Q: What is the target, and where does the binder sit?

A: It is the C-terminal domain-containing protein of a TetR family transcriptional regulator from Microbacterium. The site is a mostly helical surface of aromatic and aliphatic side chains, bordered by charged ones. All structures and outcomes here are predicted, and none is measured.

Q: The target sequence is: MRCSCEAVPAAHPAHDYFATRFANALEYFTELFRLAQVDGDLPADRDPVHEATWLIAMWDGLQYQWLYDRERLDIATHLRAHLDDVLPPR

The starting binder, a nanobody numbered sequentially along its chain, is: QVQLVESGGGLVQAGGSLRLSCAASGYIDEFFVVGWYRQAPGKERELVAGIIVETDRTYYADSVKGRFTISRDNAKNTVYLQMNSLKPEDTAVYYCAALDLSAYYTVYWGQGTQVTVSS

The predicted pose of the binder on its target:
Amino acid sequence: MRCSCEAVPAAHPAHDYFATRFANALEYFTELFRLAQVDGDLPADRDPVHEATWLIAMWDGLQYQWLYDRERLDIATHLRAHLDDVLPPR
Amino acid sequence: QVQLVESGGGLVQAGGSLRLSCAASGYIDEFFVVGWYRQAPGKERELVAGIIVETDRTYYADSVKGRFTISRDNAKNTVYLQMNSLKPEDTAVYYCAALDLSAYYTVYWGQGTQVTVSS
């Protein structure tokens, strides 16, 4: 099922702009999760690329839901809960 | 548009210390992650320290762990990298990078500050 957000066609001039930003963010998250794995917070059997991909997907999904339920949905609360689950040592 | 300005680089002897600063024109609380990258000549840029703003958790590359400390000061809108026990292999251009998810996954970069560690 497609997200109701408007997709930018591949030939559109803005497409490369957003694709580059997505790739840069994904790389940054991946590198951060690699550091967290070295530190022991991210378990050794987790894949940093997968976790970075999942985090971005969750952020996008939460923003989509927030557009339709702003009073109920608190994006920051869900994001914090996810980060606490993935990076549990406190 | 957010601007990041690094300062505090310079020439230092091995075993010395430097503190890098990254001053942001926007609020650092609005970023998801702020971190420090470095790039030595002929090497790929690498993330050496990061802080997740929401949780204040910090993470470090193995090569700097125990020697470098990332921190932030919200009142000054600044992120710091305290670098102790510096080694010649720490010689690089250091960049502050901040990720804002709500700004369409924008990663903001500073101009870089040179750190040179002589033996």

What happens with S to M at position 102 and V to M at position 107, both in CDR3?

A: The modelled interface improves, and this mutant becomes the parent sequence. Serine reached only target W59, while the longer, nonpolar methionine adds W66 and I75, a plausible source of the gain. M107 keeps target Y28 but loses N24. In the binder's CDR1, F31 settles against target W59, I75 and A76 as F32 lets go.

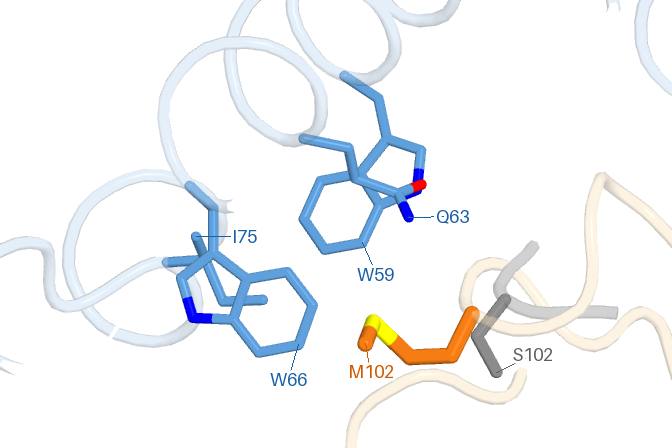
S to M at position 102 near target W59, W66 and I75, with the old side chain gray, the new orange and target residues blue. Throughout, dashed lines are the polar contacts of just the one model drawn; the description keeps to bonds found in a majority of the models.

Q: What about L to R at position 99 and L to V at position 101, in CDR3?

A: The modelled interface deteriorates sharply. R99 keeps leucine's neighbours, target A25, Y28 and F29, but brings charge into nonpolar surroundings. The shorter V101 no longer packs against target F29, W59 or L79. The pose shifts, and binder F31 loses its patch.

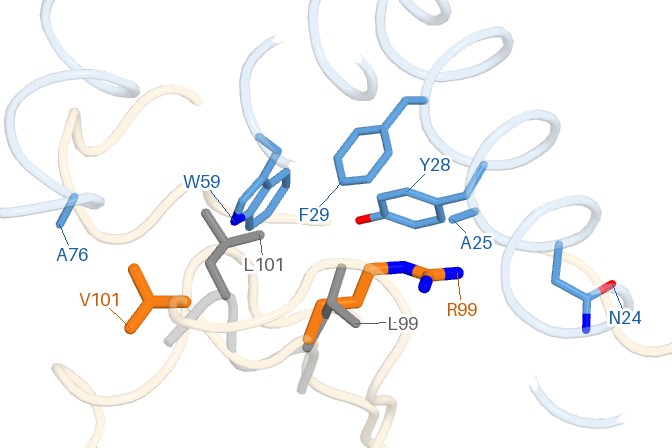
Replacements at 99 and 101 near target Y28, F29 and W59, with the old binder laid onto the new pose.

Q: And F to G at position 31, R to I at position 57 and M to G at position 102?

A: A large deterioration follows, with no reliable placement of the binder. The glycines remove side chains that covered target W59 and I75, and isoleucine in CDR2 cannot replace arginine's salt bridge to target D41. Their shares of the loss are unknown.

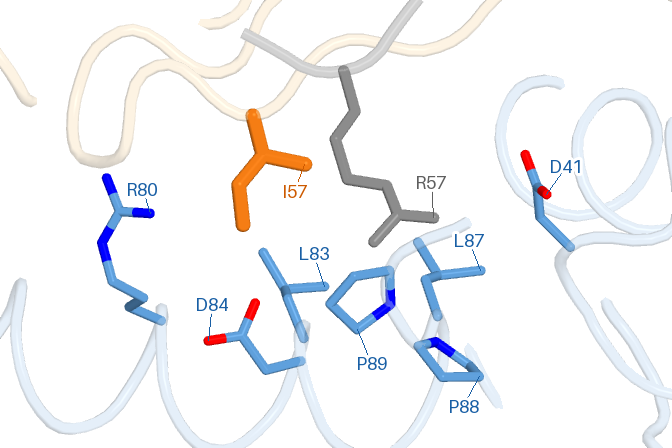
R to I at position 57, with target D41, L87 and P88.

Q: How about F to Y at position 31, V to W at position 33 and Y to F at position 104?

A: The modelled interface improves, giving a new parent sequence. Y31 keeps phenylalanine's contacts. In the same loop, W33 extends beyond target Y28 and F29 to L32, L55 and L83. In CDR3, F104 adds packing against target S4, R21 and F22 to that on F18. Broader nonpolar coverage may explain the gain.

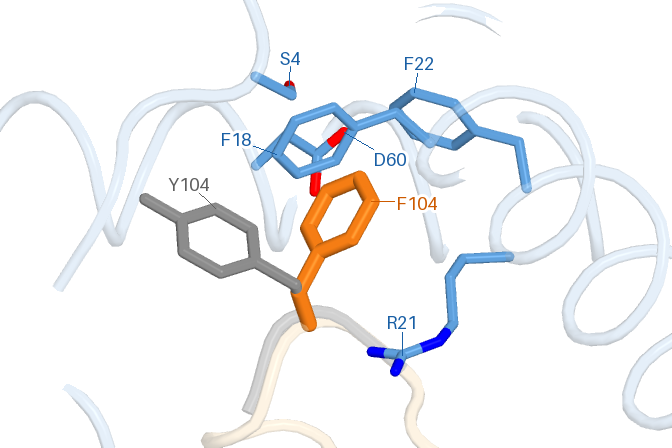
Y to F at position 104, beside target F18, R21 and F22.

Q: What comes of W to A at position 33, R to Q at position 57 and Y to R at position 59?

A: This mutant improves the modelled interface and becomes the parent sequence. R59, in CDR2, retains packing on target L32, L35 and A36 and forms salt bridges with D39 and D41, a good chemical match despite nearby R90. Q57 gives up its own bridge to D41 but still hydrogen-bonds to the target's L87 backbone. A33 touches only target Y28, while binder I52 picks up F29 and L83, perhaps compensating for the tryptophan.

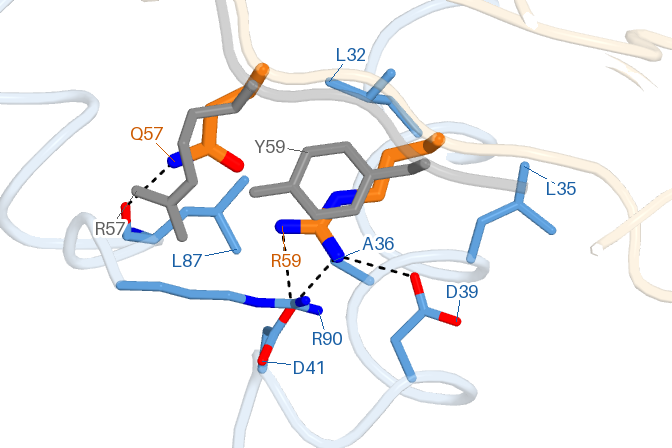
Replacements at 57 and 59, near target D39, D41 and L87.

Q: What about I to L at position 51, R to H at position 59 and L to S at position 101?

A: The modelled interface deteriorates badly. Histidine trades the salt bridges for a hydrogen bond to target D39, and L51 loses a backbone hydrogen bond to target Y28. Small, polar S101 only grazes target W59 and Q63, abandoning F29 and L79.

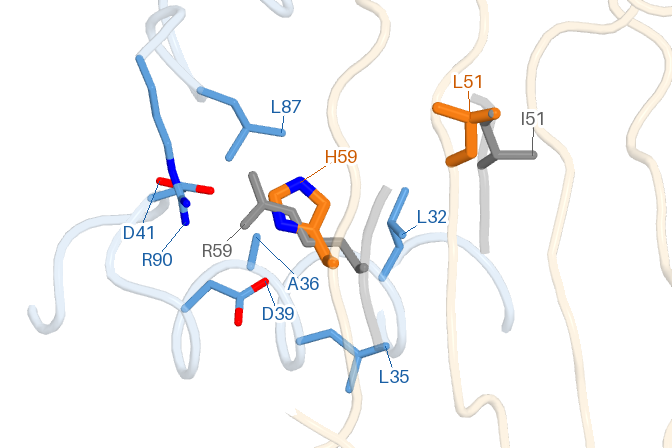
Replacements at 51 and 59, with target L32, D39 and D41.

Q: And E to R at position 30, G to F at position 50 and L to V at position 99?

A: The deterioration is large. Position 30 had little contact to lose, and F50 gains target L32 and L35. But valine merely brushes target F29, where leucine spanned N24, A25, Y28 and F29, so it may be too short. Binder Y31 also leaves its patch.

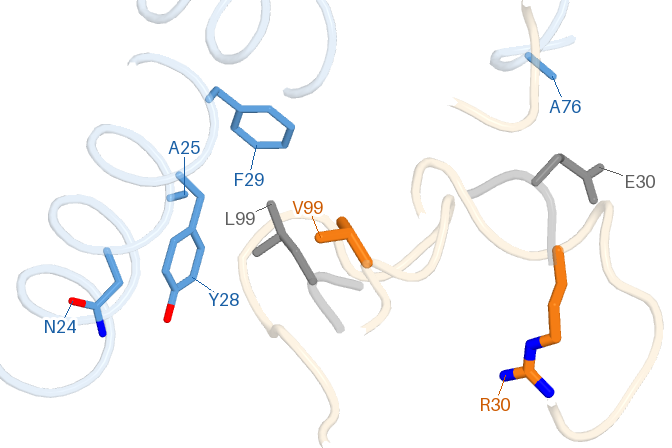
Replacements at 30 and 99, with target Y28, F29 and A76.

Q: How about R to E at position 59, L to Y at position 99 and Y to L at position 105?

A: The modelled interface deteriorates greatly. E59 faces target D39 and D41 with like charge, probably turning attraction into repulsion. Y99 reaches target W59, but L105, in CDR3, loses tyrosine's packing there and its hydrogen bond to D60.

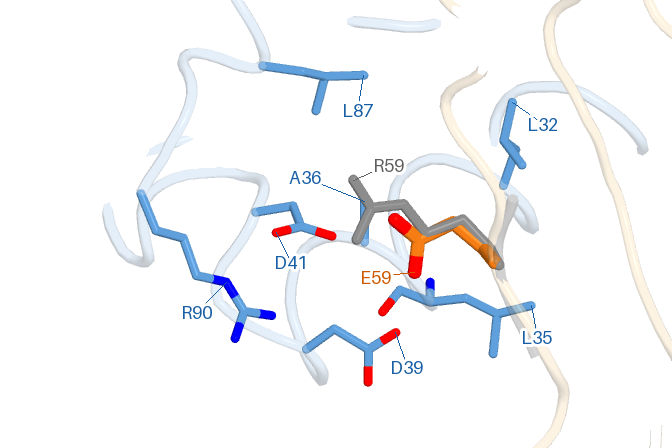
R to E at position 59, near target D39 and D41.

Q: What follows from L to F at position 99, A to I at position 103 and T to R at position 106?

A: A steep deterioration of the modelled interface. R106 swaps threonine's hydrogen bond to target R21 for a like-charge encounter, which is probably costly. F99 loses target F29 despite its size, and I103 adds nothing to the existing backbone bond with R21.

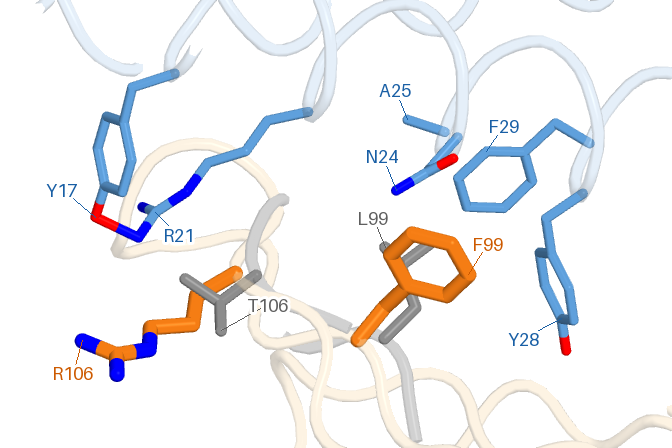
Replacements at 99 and 106, near target R21, Y28 and F29.

Q: And A to I at position 33, E to L at position 54 and F to Y at position 104?

A: The modelled interface deteriorates. L54, in CDR2, keeps its packing but cannot form glutamate's salt bridge to target R80. I33 gains target F29 and L32 just as binder I52 loses them, suggesting competition for space. Y104 gains a hydrogen bond to target S4 but loses Y17.

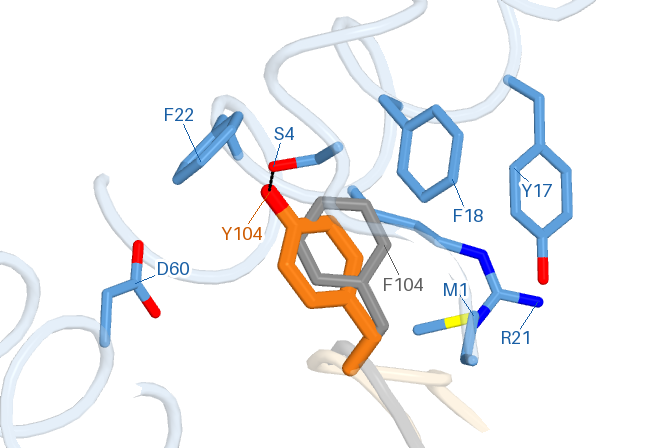
F to Y at position 104, with target S4, Y17 and F18.

Q: What about Y to F at position 31 and A to P at position 33?

A: Here the modelled interface deteriorates markedly. F31 keeps the packing but loses the hydrogen bond to the target's A76 backbone. Proline gains target F29, which binder I52 loses. Phenylalanine served in earlier parent sequences, so proline constraining CDR1 is a reasonable, unproven suspect.

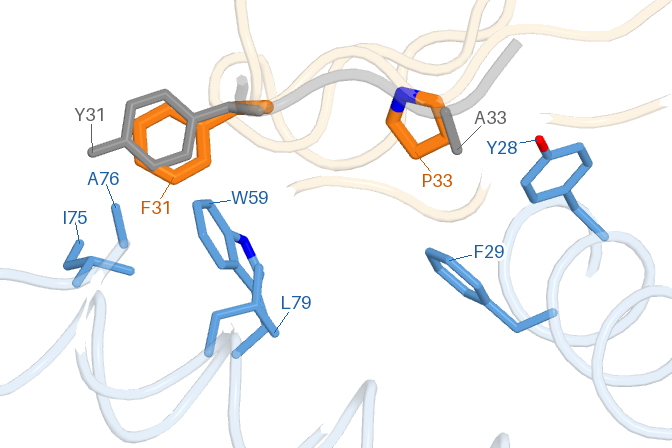
Replacements at 31 and 33, near target Y28, F29 and A76.

Q: How does V to I at position 34 fare with Y to L at position 105?

A: The modelled interface deteriorates severely. I34 keeps valine's backbone bond to target Y28. Tyrosine lay among target R21, F22, A25, I56, W59 and D60, with hydrogen bonds to N24, I56 and D60; leucine retains only packing on A25 and I56. That makes position 105 the likelier cause.

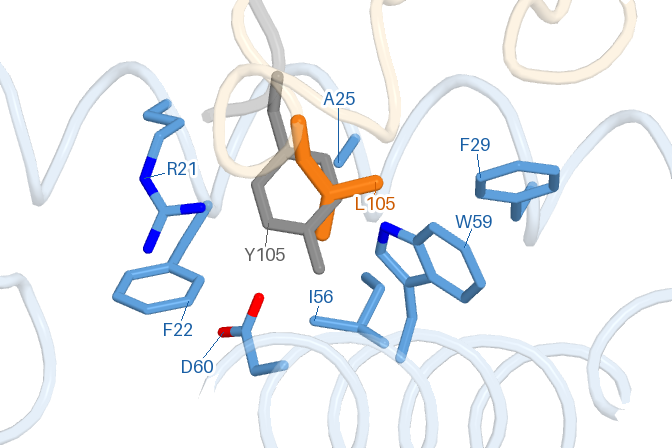
Y to L at position 105, among target A25, I56, W59 and D60.

Q: And Y to D at position 31, Y to N at position 105 and T to S at position 106?

A: Again the deterioration is large. N105 still hydrogen-bonds to target D60 but loses the ring's packing, suggesting that the bond alone is insufficient. D31 keeps only target W59, losing I75 and A76. S106 preserves the bond to target R21.

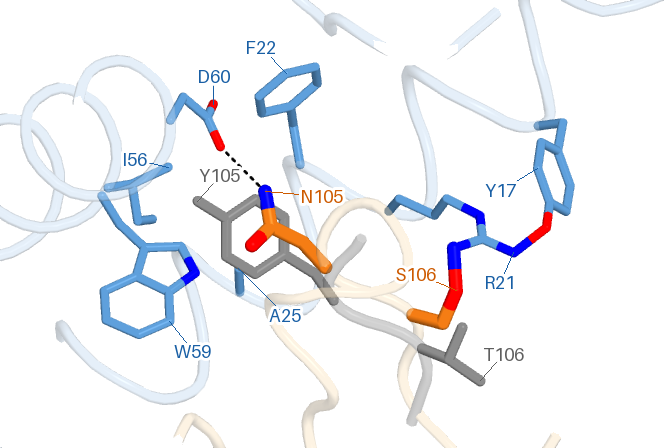
Replacements at 105 and 106, near target R21, W59 and D60.

Q: What about E to D at position 30 and G to A at position 35?

A: The modelled interface deteriorates substantially. D30 loses only marginal contacts, and A35 now presses on target Y28, which glycine scarcely met. Binder I51 loses its bond to that tyrosine. Crowding is possible, but the contacts do not explain so large a drop.

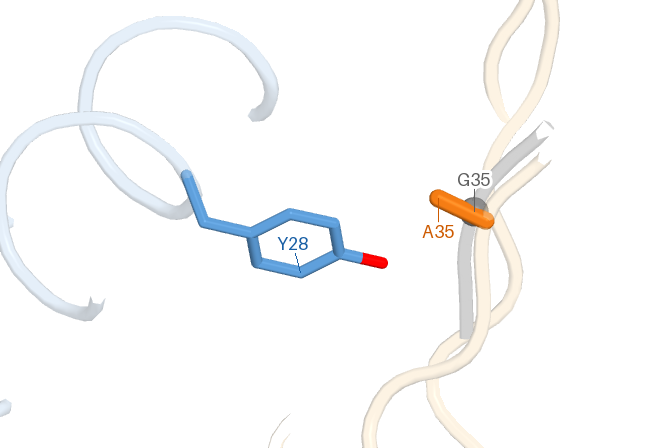
G to A at position 35, beside target Y28.

Q: How about G to T at position 35, I to R at position 52 and T to M at position 106?

A: A major deterioration results, although T35 hydrogen-bonds to target Y28. R52 keeps target L83 but loses F29 and L32, a nonpolar patch that probably suits isoleucine better. M106 touches target R21 without threonine's hydrogen bond.

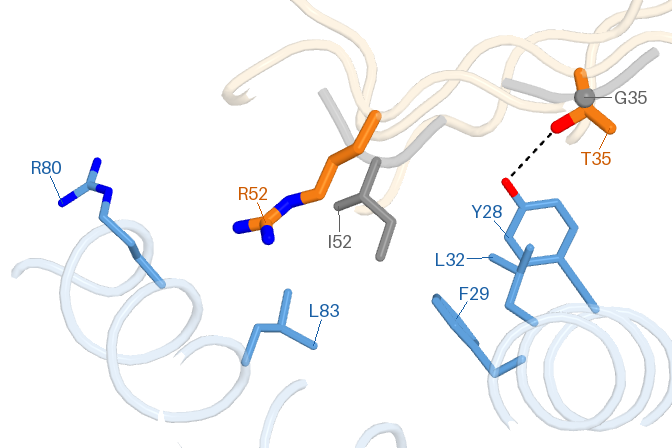
Replacements at 35 and 52, near target Y28, F29 and L32.

Q: And I to V at position 51 with L to Q at position 99?

A: The modelled interface deteriorates heavily. V51 loses the backbone bond to target Y28, and polar Q99 retains only target F29. Binder Y31 leaves its patch as F32 moves in, hinting at a wider rearrangement.

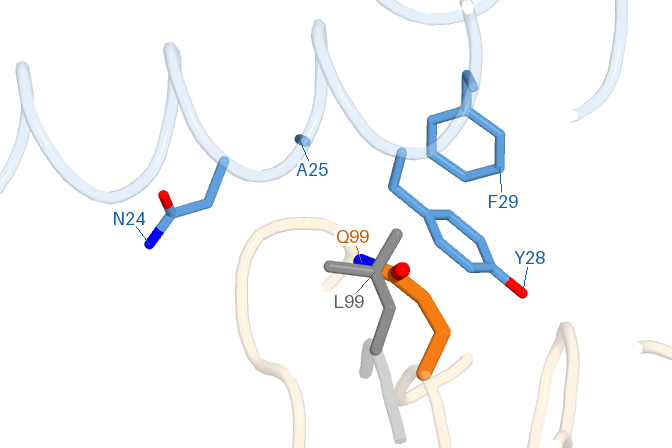
L to Q at position 99, with target A25, Y28 and F29.

Q: Which design is best overall?

A: The parent sequence carrying Y31, A33, Q57, R59, M102, F104 and M107. Its modelled interface is confidently placed and greatly improved over the start: QVQLVESGGGLVQAGGSLRLSCAASGYIDEYFAVGWYRQAPGKERELVAGIIVETDQTRYADSVKGRFTISRDNAKNTVYLQMNSLKPEDTAVYYCAALDLMAFYTMYWGQGTQVTVSS

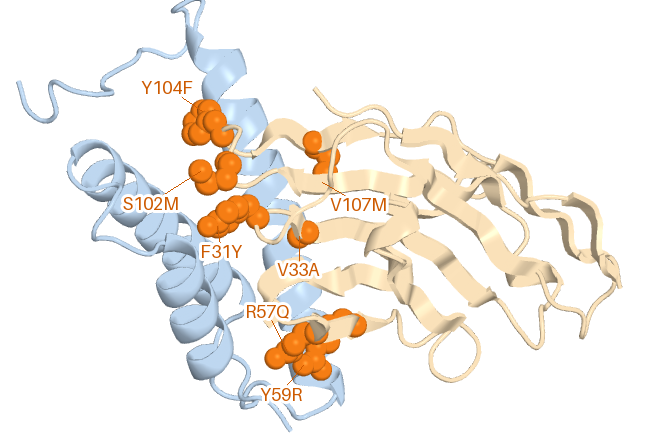
The final complex, target pale blue and binder pale orange, with side chains that differ from the start as orange spheres.

Q: What does this target want from a binder?

A: Every mutant combines replacements, so individual roles are inferred. The predictions favor nonpolar packing around target Y28, F29 and W59, supplied by binder I52, L99, L101 and M102. They favor aromatic rings at binder positions 31, against target W59, I75 and A76, and 104, against F18 and F22, with tyrosine at 105 to combine packing with a bond to D60.

At the edges, they favor complementary partners: binder R59 for target D39 and D41, E54 for R80, and T106 for R21. Alanine suffices at binder position 33, and glycine is preferred at 35. Avoid like charges opposite those target residues, charged or small polar side chains in the nonpolar centre, and replacing the binder's L99 or Y105.